# Mutational analysis of a minibinder against a bacterial recombinase zinc beta ribbon domain-containing protein

An arginine projecting from a target helix dominated the site, meeting both acidic and hydrophobic side chains of the starting 75-residue minibinder. The target was a bacterial recombinase zinc beta ribbon domain-containing protein, possibly represented here by a single domain.

Target sequence: MKAIAKTRLAALIRSDAQRFAALKREIVHLHYFCKGTLLKRMMKCGNKKCACHRGPAKRHGPYFECTYKVQNKTVNLKLYPEALHLYRAAIHQSRKLKLLLGRMERLSRSALARLAQQKLTGAD

Starting binder sequence: NKKELAEKFLKRIEERVSSPGDVKNAYKVLKKEAEKAVEKLGNEFLRDIYEDLPDGPPDEQQLELYVEEIKEALK

Structure prediction before any mutation:
């Protein structure tokens, strides 16, 4: 391997490490997170005499839920309206974590390939 | 610039995706605008939201939540 190619490879490896450190810092800044889907529902109650059975305009609600899975079982968590923004923010954080982990793994695969190449050209 | 483009998409969604109208049509418009935004912005976060959208139209209440989520991703 020519000296220029070795210097370029070492610079790329250093850049990989810097990019990985930046992604680690983004993870440190995450807040509480959870997976889930937010739902807004208008409901009929169990009282058959209630006006809510007479059409959509008479439904009870809105009610909010966060739906998620625990060990492949669906859980529906009822939310008061005051909690909606809290759970929306937490779901947003979960999506951010998912994307950050994906970026870190893709970067790691590229960095590992470069480190392997460097070992092939190194004198030990 | 991508910030200006994102704000244009945000305004287009606010103007074109109306809950008083046909919910099915509003959802089609939302998906079309989100798809265009993903393509032109290269926004990975928005793309992940877009890919989670169901194929079939939601009810009006659920449409409202999807609109809010996409608008937040454009900000």
């Amino acid at each position: 391997m020519k000296a220029i190619a070795k210097t370029r490879l070492a610079a790329l490896i250093r850049s990989d490490a810097q990019r990985f450190a930046a992604l680690k810092r983004e993870i440190v800044h995450l807040h509480y997170f959870c997976k889930g889907t937010l739902l807004k529902r208008m409901m009929k109650c169990g009282n058959k005499k209630c006006a809510c059975h007479r059409g959509p305009a008479k439904r009870h609600g809105p009610y909010f839920e966060c739906t998620y899975k625990v060990q492949n079982k669906t859980v529906n968590l009822k939310l008061y309206p005051e909690a909606l923004h809290l759970y929306r923010a937490a779901i947003h954080q979960s999506r951010k974590l998912k994307l950050l982990l994906g970026r870190m793994e893709r970067l790691s695969r590229s960095a590992l390939a470069r480190l392997a190449q460097q070992k092939l050209t190194g004198a030990d | 610039n991508k910030k200006e483009l994102a704000e244009k998409f945000l305004k287009r969604i606010e103007e074109r995706v109306s809950s008083p109208g046909d919910v099915k049509n509003a959802y089609k418009v939302l998906k079309k605008e989100a798809e265009k935004a993903v393509e032109k912005l290269g926004n990975e976060f928005l793309r992940d939201i877009y890919e989670d959208l169901p194929d079939g139209p939601p009810d009006e209440q659920q449409l409202e939540l999807y609109v809010e989520e996409i608008k937040e991703a454009l900000k």

That arginine, Arg95, lay on a basic helical face running from target Arg88 to Arg106, beside a strand bearing Leu38, Leu39 and Lys40. The binder covered this surface with helices 3 and 4. All structures and outcomes were computed from models of the interface, not measured. Each variant was compared with its parent sequence, the best design up to that point, and mutations were carried forward only where stated.

## A73Y

Binder Ala73, in helix 4, had no consistent contact with the target. Relative to the parent sequence, A73Y was predicted to bind worse. The variant could not be placed reliably on the target, so no contacts were available to explain the result.

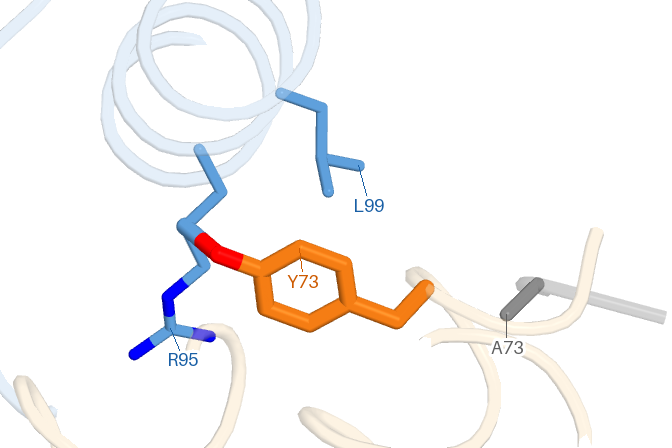
A73Y with target Arg95 and Leu99, showing the old side chain in gray, the new one in orange and target residues in blue. In every panel, a dashed line is a polar contact in that particular model; the text counts only contacts that most of the models share.

## L53M and L65F

Binder Leu53 lay in a loop without lasting target contact, while Leu65 in helix 4 rested on target Leu38, Leu39 and Lys40. The model suggested that L53M with L65F lowered affinity. No dependable binding mode emerged. A rigid ring may have fitted the strand poorly, but neither mutation was tested alone.

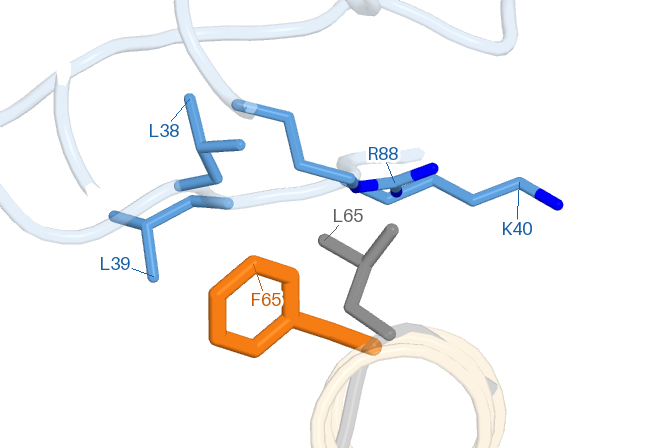
L65F superimposed on the parent pose, with target Leu38, Leu39, Lys40 and Arg88.

## E64K

Binder Glu64, in helix 4, formed a salt bridge with target Lys40. In the prediction, E64K appeared unfavorable to binding. The binder's position became uncertain, plausibly because an attractive ion pair had been replaced by two facing positive charges.

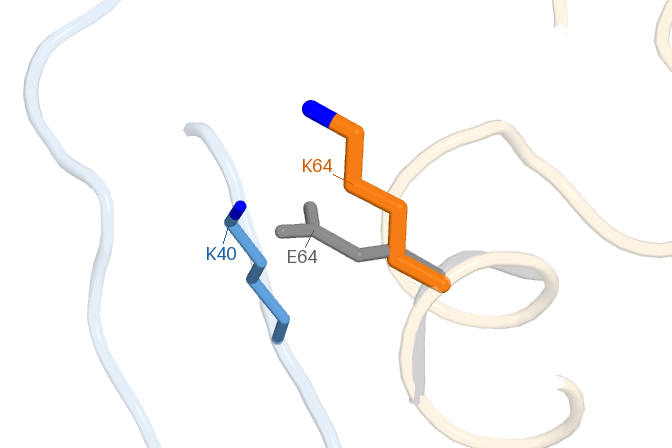
E64K superimposed on the parent pose, with target Lys40.

## E72Y

Binder Glu72, in helix 4, made no persistent target contact. E72Y was a predicted improvement and was carried forward. Tyr72 lay against target Arg88, Ala89 and His92, although binder Glu44 lost its salt bridge to target Arg106. The ring probably helped by covering helical surface that glutamate had left unused.

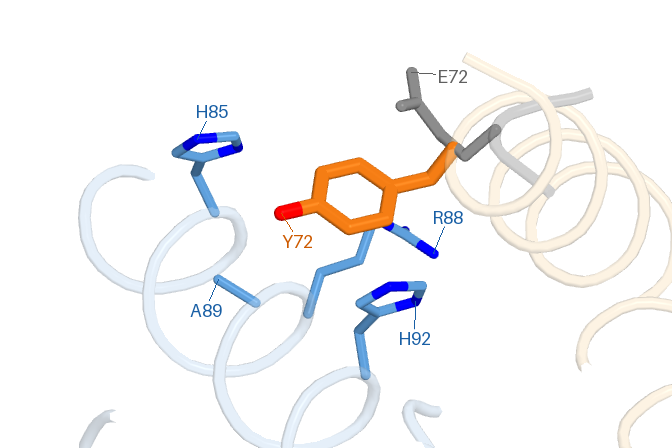
E72Y with target His85, Arg88, Ala89 and His92.

## I49L

Binder Ile49, in helix 3, leaned on target Arg95. I49L was computed to disfavor binding. Leu49 still touched Arg95, but binder Glu69 lost its salt bridge to that arginine, while binder Glu44 regained target Arg106. Moving the side-chain branch may have disturbed the arrangement around Arg95.

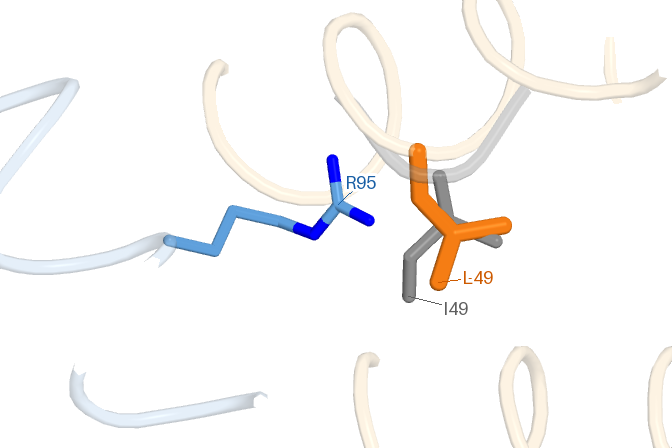
I49L with target Arg95.

## L65M

Binder Leu65 sat against target Leu38, Leu39 and Lys40. L65M was predicted to bind better than the parent sequence and was retained alongside E72Y. Met65 kept Leu38 and Lys40 and reached target Phe64 in place of Leu39. Its flexible, unbranched chain probably conformed better to this largely hydrophobic patch.

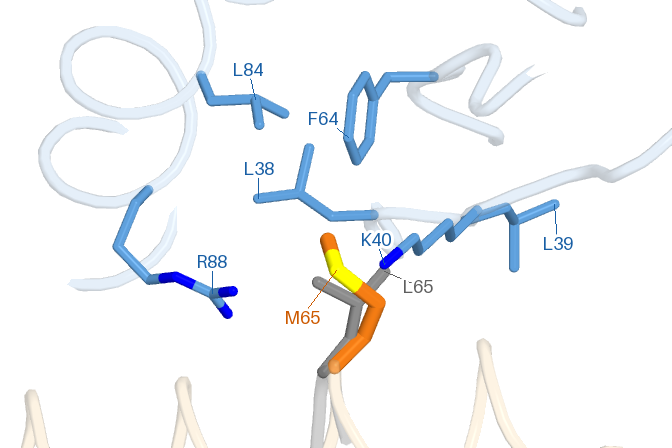
L65M with target Leu38, Leu39, Lys40 and Phe64.

## D48K

Binder Asp48, in helix 3, lay against target Arg95 and Lys98, formed salt bridges with both and made a backbone hydrogen bond to Arg95. The model suggested that D48K left affinity far lower. No reliable complex was obtained, consistent with repulsion between the new lysine and this basic patch.

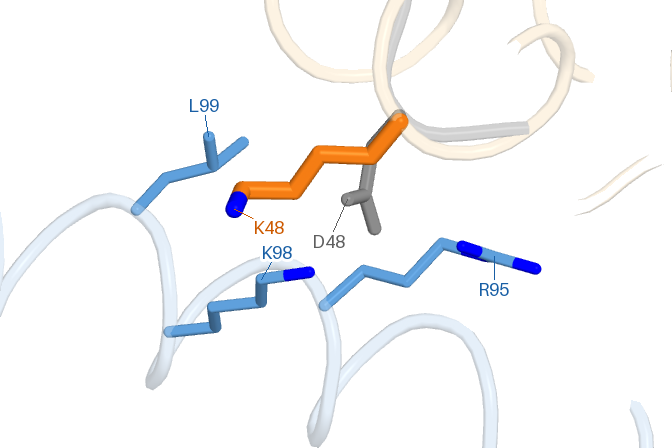
D48K superimposed on the parent pose, with target Arg95, Lys98 and Leu99.

## M65R

Binder Met65 contacted target Leu38, Lys40 and Phe64. When modelled in the parent sequence, M65R seemed highly unfavorable to binding. The variant had no well-defined placement. Arginine presumably suited neither the nonpolar surface nor the nearby charge of Lys40.

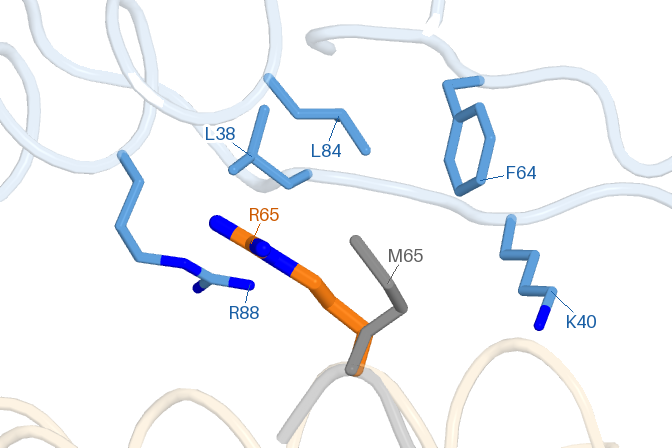
M65R superimposed on the parent pose, with target Leu38, Lys40 and Phe64.

## F45V and Q62L

Binder Phe45, in helix 3, nestled among target His92, Arg95, Lys96 and Leu99. Binder Gln62, in helix 4, touched target Leu39 and hydrogen-bonded to the Leu38 backbone. F45V with Q62L was predicted to be a major setback. The binding geometry was unresolved. Valine may have been too short for its site, and a leucine side chain cannot form the hydrogen bond, but the two effects were not separated.

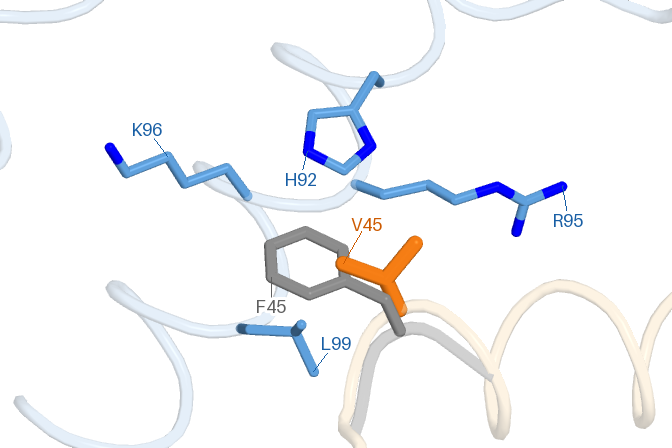
F45V superimposed on the parent pose, with target His92, Arg95, Lys96 and Leu99.

## M65S and E69H

In binder helix 4, Met65 covered target Leu38, Lys40 and Phe64, and Glu69 paired with target Arg95. M65S with E69H was computed to disfavor binding strongly. No trustworthy pose resulted. Loss of hydrophobic bulk, loss of the negative charge or both could have been responsible.

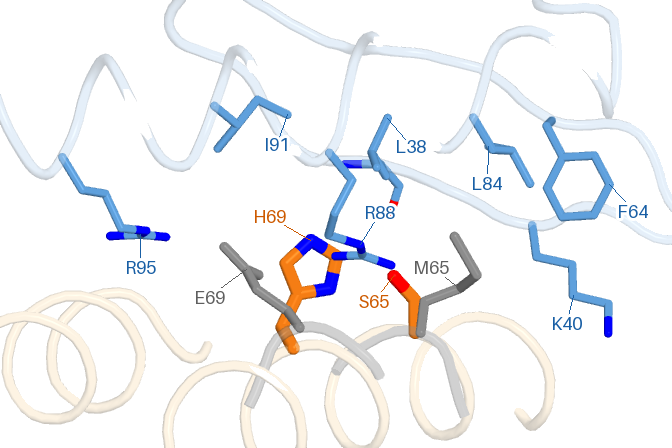
M65S and E69H superimposed on the parent pose, with target Leu38, Lys40, Phe64, Arg88 and Arg95.

## M65Q

Binder Met65 occupied the patch formed by target Leu38, Lys40 and Phe64. Relative to the parent sequence, M65Q was expected to bind far worse. The model could not settle on an orientation. Because glutamine is close to methionine in size, the result suggested that nonpolar character mattered as well as reach.

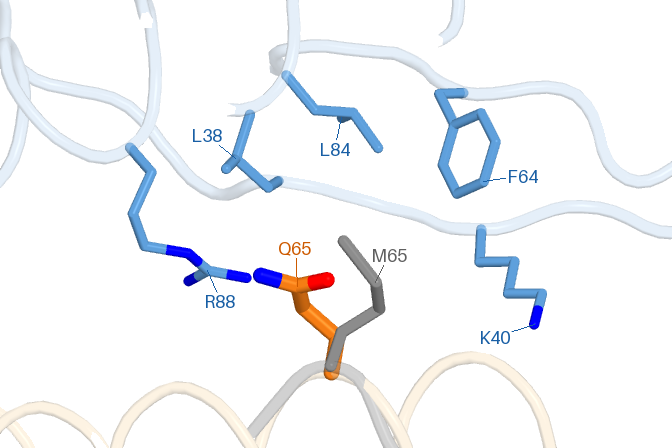
M65Q superimposed on the parent pose, with target Leu38, Lys40 and Phe64.

## E68Q

Binder Glu68, in helix 4, had initially formed a salt bridge with target Arg88 but only grazed it in this parent. The model suggested that E68Q left affinity much lower. The variant's placement was uncertain. The marginal contact did not explain so large a loss, although longer-range attraction to the basic surface may have contributed.

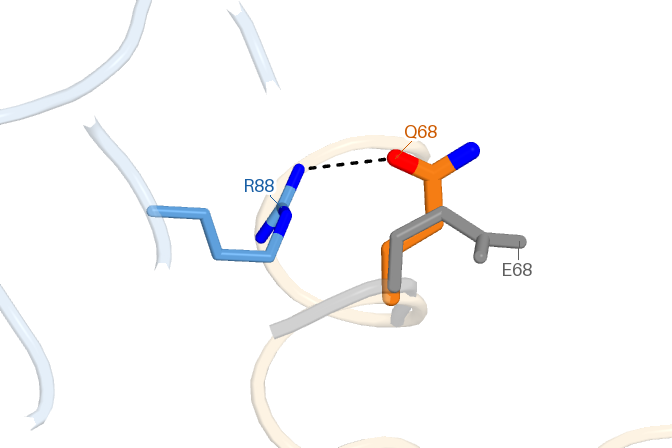
E68Q with target Arg88.

## E68Y

E68Y replaced the same binder glutamate, at the edge of target Arg88, with an aromatic residue. In the prediction, it appeared very unfavorable to binding. Tyr68 lay on Arg88, while binder Tyr72 lost that contact. Binder Phe45 and Glu69 also lost their interactions with target Lys96 and Arg95, respectively, though binder Glu44 gained target Arg106 and binder Asp48 gained target Leu99. In this parent, the tyrosines may have competed for Arg88.

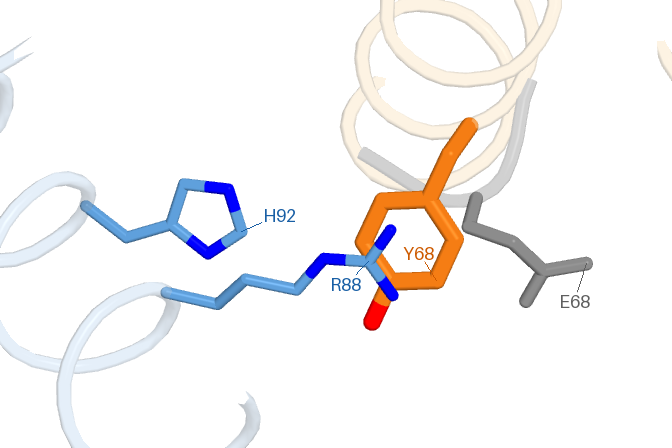
E68Y with target Arg88 and His92.

## F45M and Q61G

Binder Phe45 contacted target His92, Arg95, Lys96 and Leu99, and Gln61 in binder helix 4 touched target Lys40 and Met42. F45M with Q61G was a predicted improvement, and both entered the parent sequence. Met45 kept the partners of phenylalanine, Gly61 only brushed Lys40, and binder Glu44 recovered its salt bridge to target Arg106. A more pliable side chain at 45 or less bulk at 61 may have eased the fit, but neither could be credited alone.

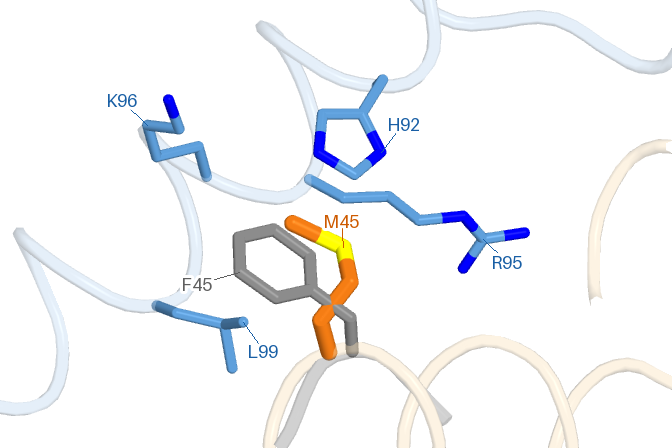
F45M with target His92, Arg95, Lys96 and Leu99.

## D48K in the Met45/Gly61 parent

Binder Asp48 still formed salt bridges with target Arg95 and Lys98 and a backbone hydrogen bond to Arg95. D48K was again computed to disfavor binding strongly. Lys48 touched only target Leu99, and the salt bridges from binder Asp52 to Arg95 and binder Glu44 to target Arg106 disappeared. Large losses in both parents pointed to a preference for negative charge here.

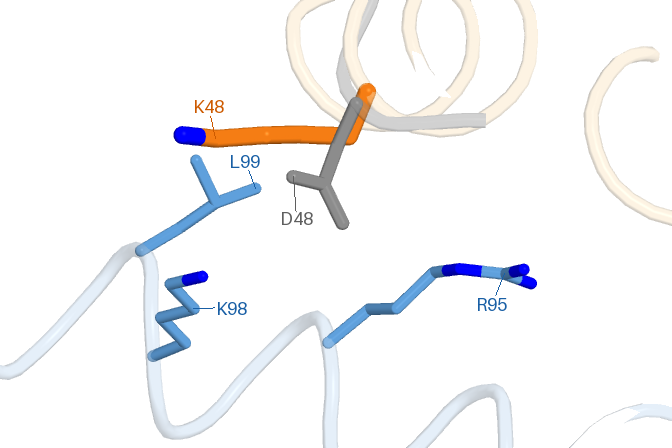
D48K with target Arg95, Lys98 and Leu99.

## A73Y in the Met45/Gly61 parent

Binder Ala73 now made glancing contact with target His92. A73Y was predicted to bind far worse than the parent sequence. Tyr73 pressed against His92 and target Arg95 and hydrogen-bonded to the latter, but binder Asp48 lost its backbone hydrogen bond to Arg95, and binder Glu44 parted from target Arg106. The bulky ring probably made its contacts at the expense of better ones.

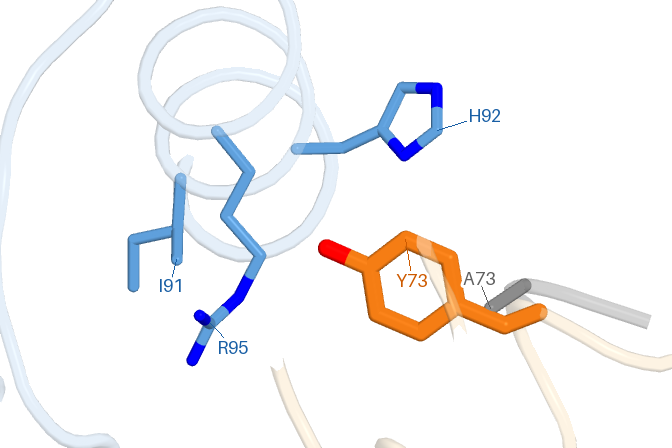
A73Y with target Ile91, His92 and Arg95.

## E68Y in the Met45/Gly61 parent

Binder Glu68 still scarcely reached target Arg88. The model suggested that E68Y raised affinity in this parent, and the mutation was kept. Tyr68 rested on target Leu84 and Arg88 and hydrogen-bonded to His85. Binder Asp48, Glu64 and Met65 gained packing against target Leu99, Lys40 and Leu39, respectively, while binder Gln62 lost its hydrogen bond to target Leu38. Only F45M and Q61G distinguished this variant from the earlier E68Y, so that pair may have allowed the ring a better seat.

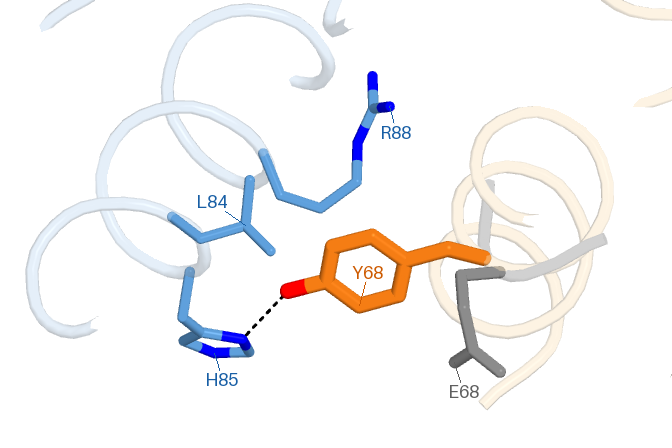
E68Y with target Leu84, His85 and Arg88.

## M65L

Binder Met65 now lay across target Leu38, Leu39 and Lys40, and M65L restored the starting residue. As modelled, the reversion seemed highly unfavorable to binding. Leu65 touched the same residues and target Phe64, but the binder shifted. Binder Met45, Glu51 and Asp52 met target His85, His92 and Arg88, respectively, while binder Glu44 lost target Leu99, Arg103 and Arg106. Accommodating the branched side chain may have pulled helix 3 out of register.

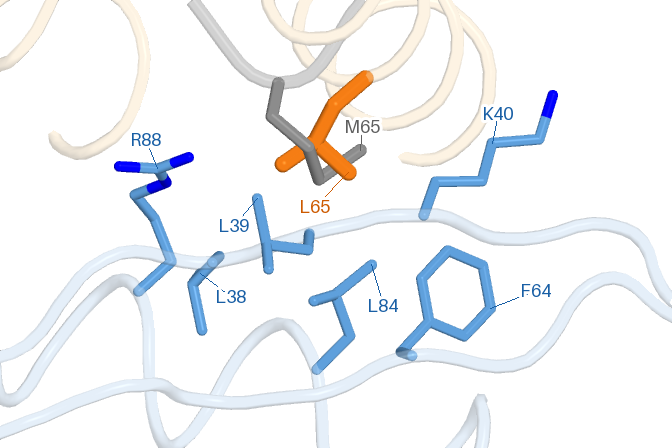
M65L with target Leu38, Leu39, Lys40 and Phe64.

## I49Q

Binder Ile49 provided a nonpolar contact for target Arg95. I49Q was predicted to be a large setback. Gln49 kept the contact and added a hydrogen bond to Arg95, but binder Tyr68 left target Leu84, and binder Glu69 lost the packing and salt bridge it had acquired with target Arg88. Together with I49L, this suggested that the shape of isoleucine helped organize the surrounding interface.

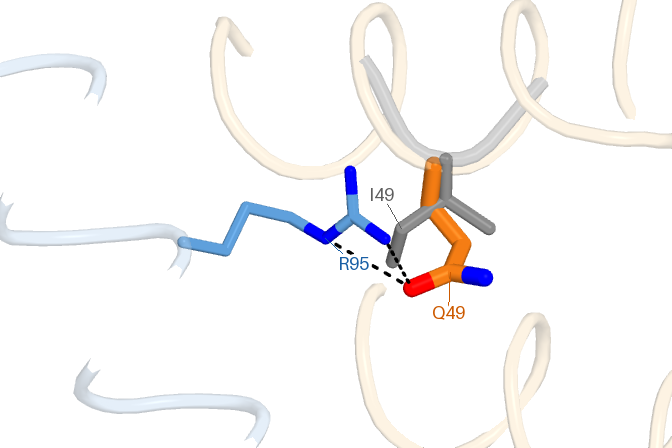
I49Q with target Arg95.

## The design carrying F45M, Q61G, L65M, E68Y and E72Y

The best design combined these five mutations. It was predicted to bind far better than the starting sequence, with a confidently modelled interface.

Final binder sequence: NKKELAEKFLKRIEERVSSPGDVKNAYKVLKKEAEKAVEKLGNEMLRDIYEDLPDGPPDEGQLEMYVYEIKYALK

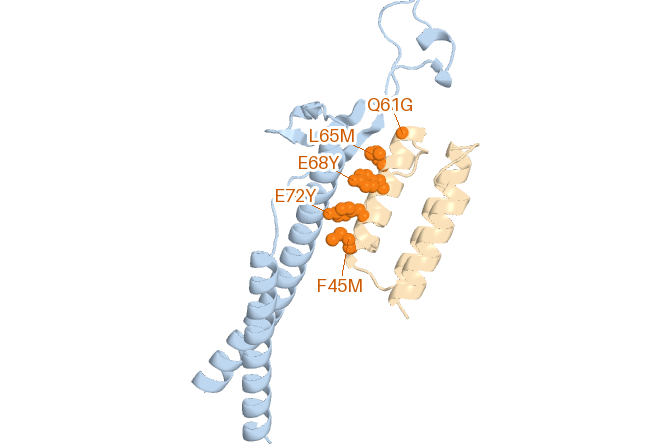
The final complex, with the target in pale blue, the binder in pale orange and side chains differing from the start as orange spheres.

The predictions favored acidic binder residues opposite the target's basic ones: Asp48, Asp52 and Glu69 around Arg95, Glu44 beside Arg103 and Arg106, and Glu64 beside Lys40. Among the binder's nonpolar positions, they favored isoleucine at 49, flexible methionine at 65 against the target strand, and methionine at 45 in combination with glycine at 61. Tyrosines at binder positions 72 and 68 extended coverage of the target helix from Leu84 to His92, although Tyr68 was favored only once Met45 and Gly61 were present.

The predictions disfavored lysine at binder positions 48 and 64, polar or branched replacements for Met65, leucine or glutamine at 49, glutamine at 68 and tyrosine at 73. An added hydrogen bond to target Arg95 brought no predicted benefit when established contacts were lost along with it.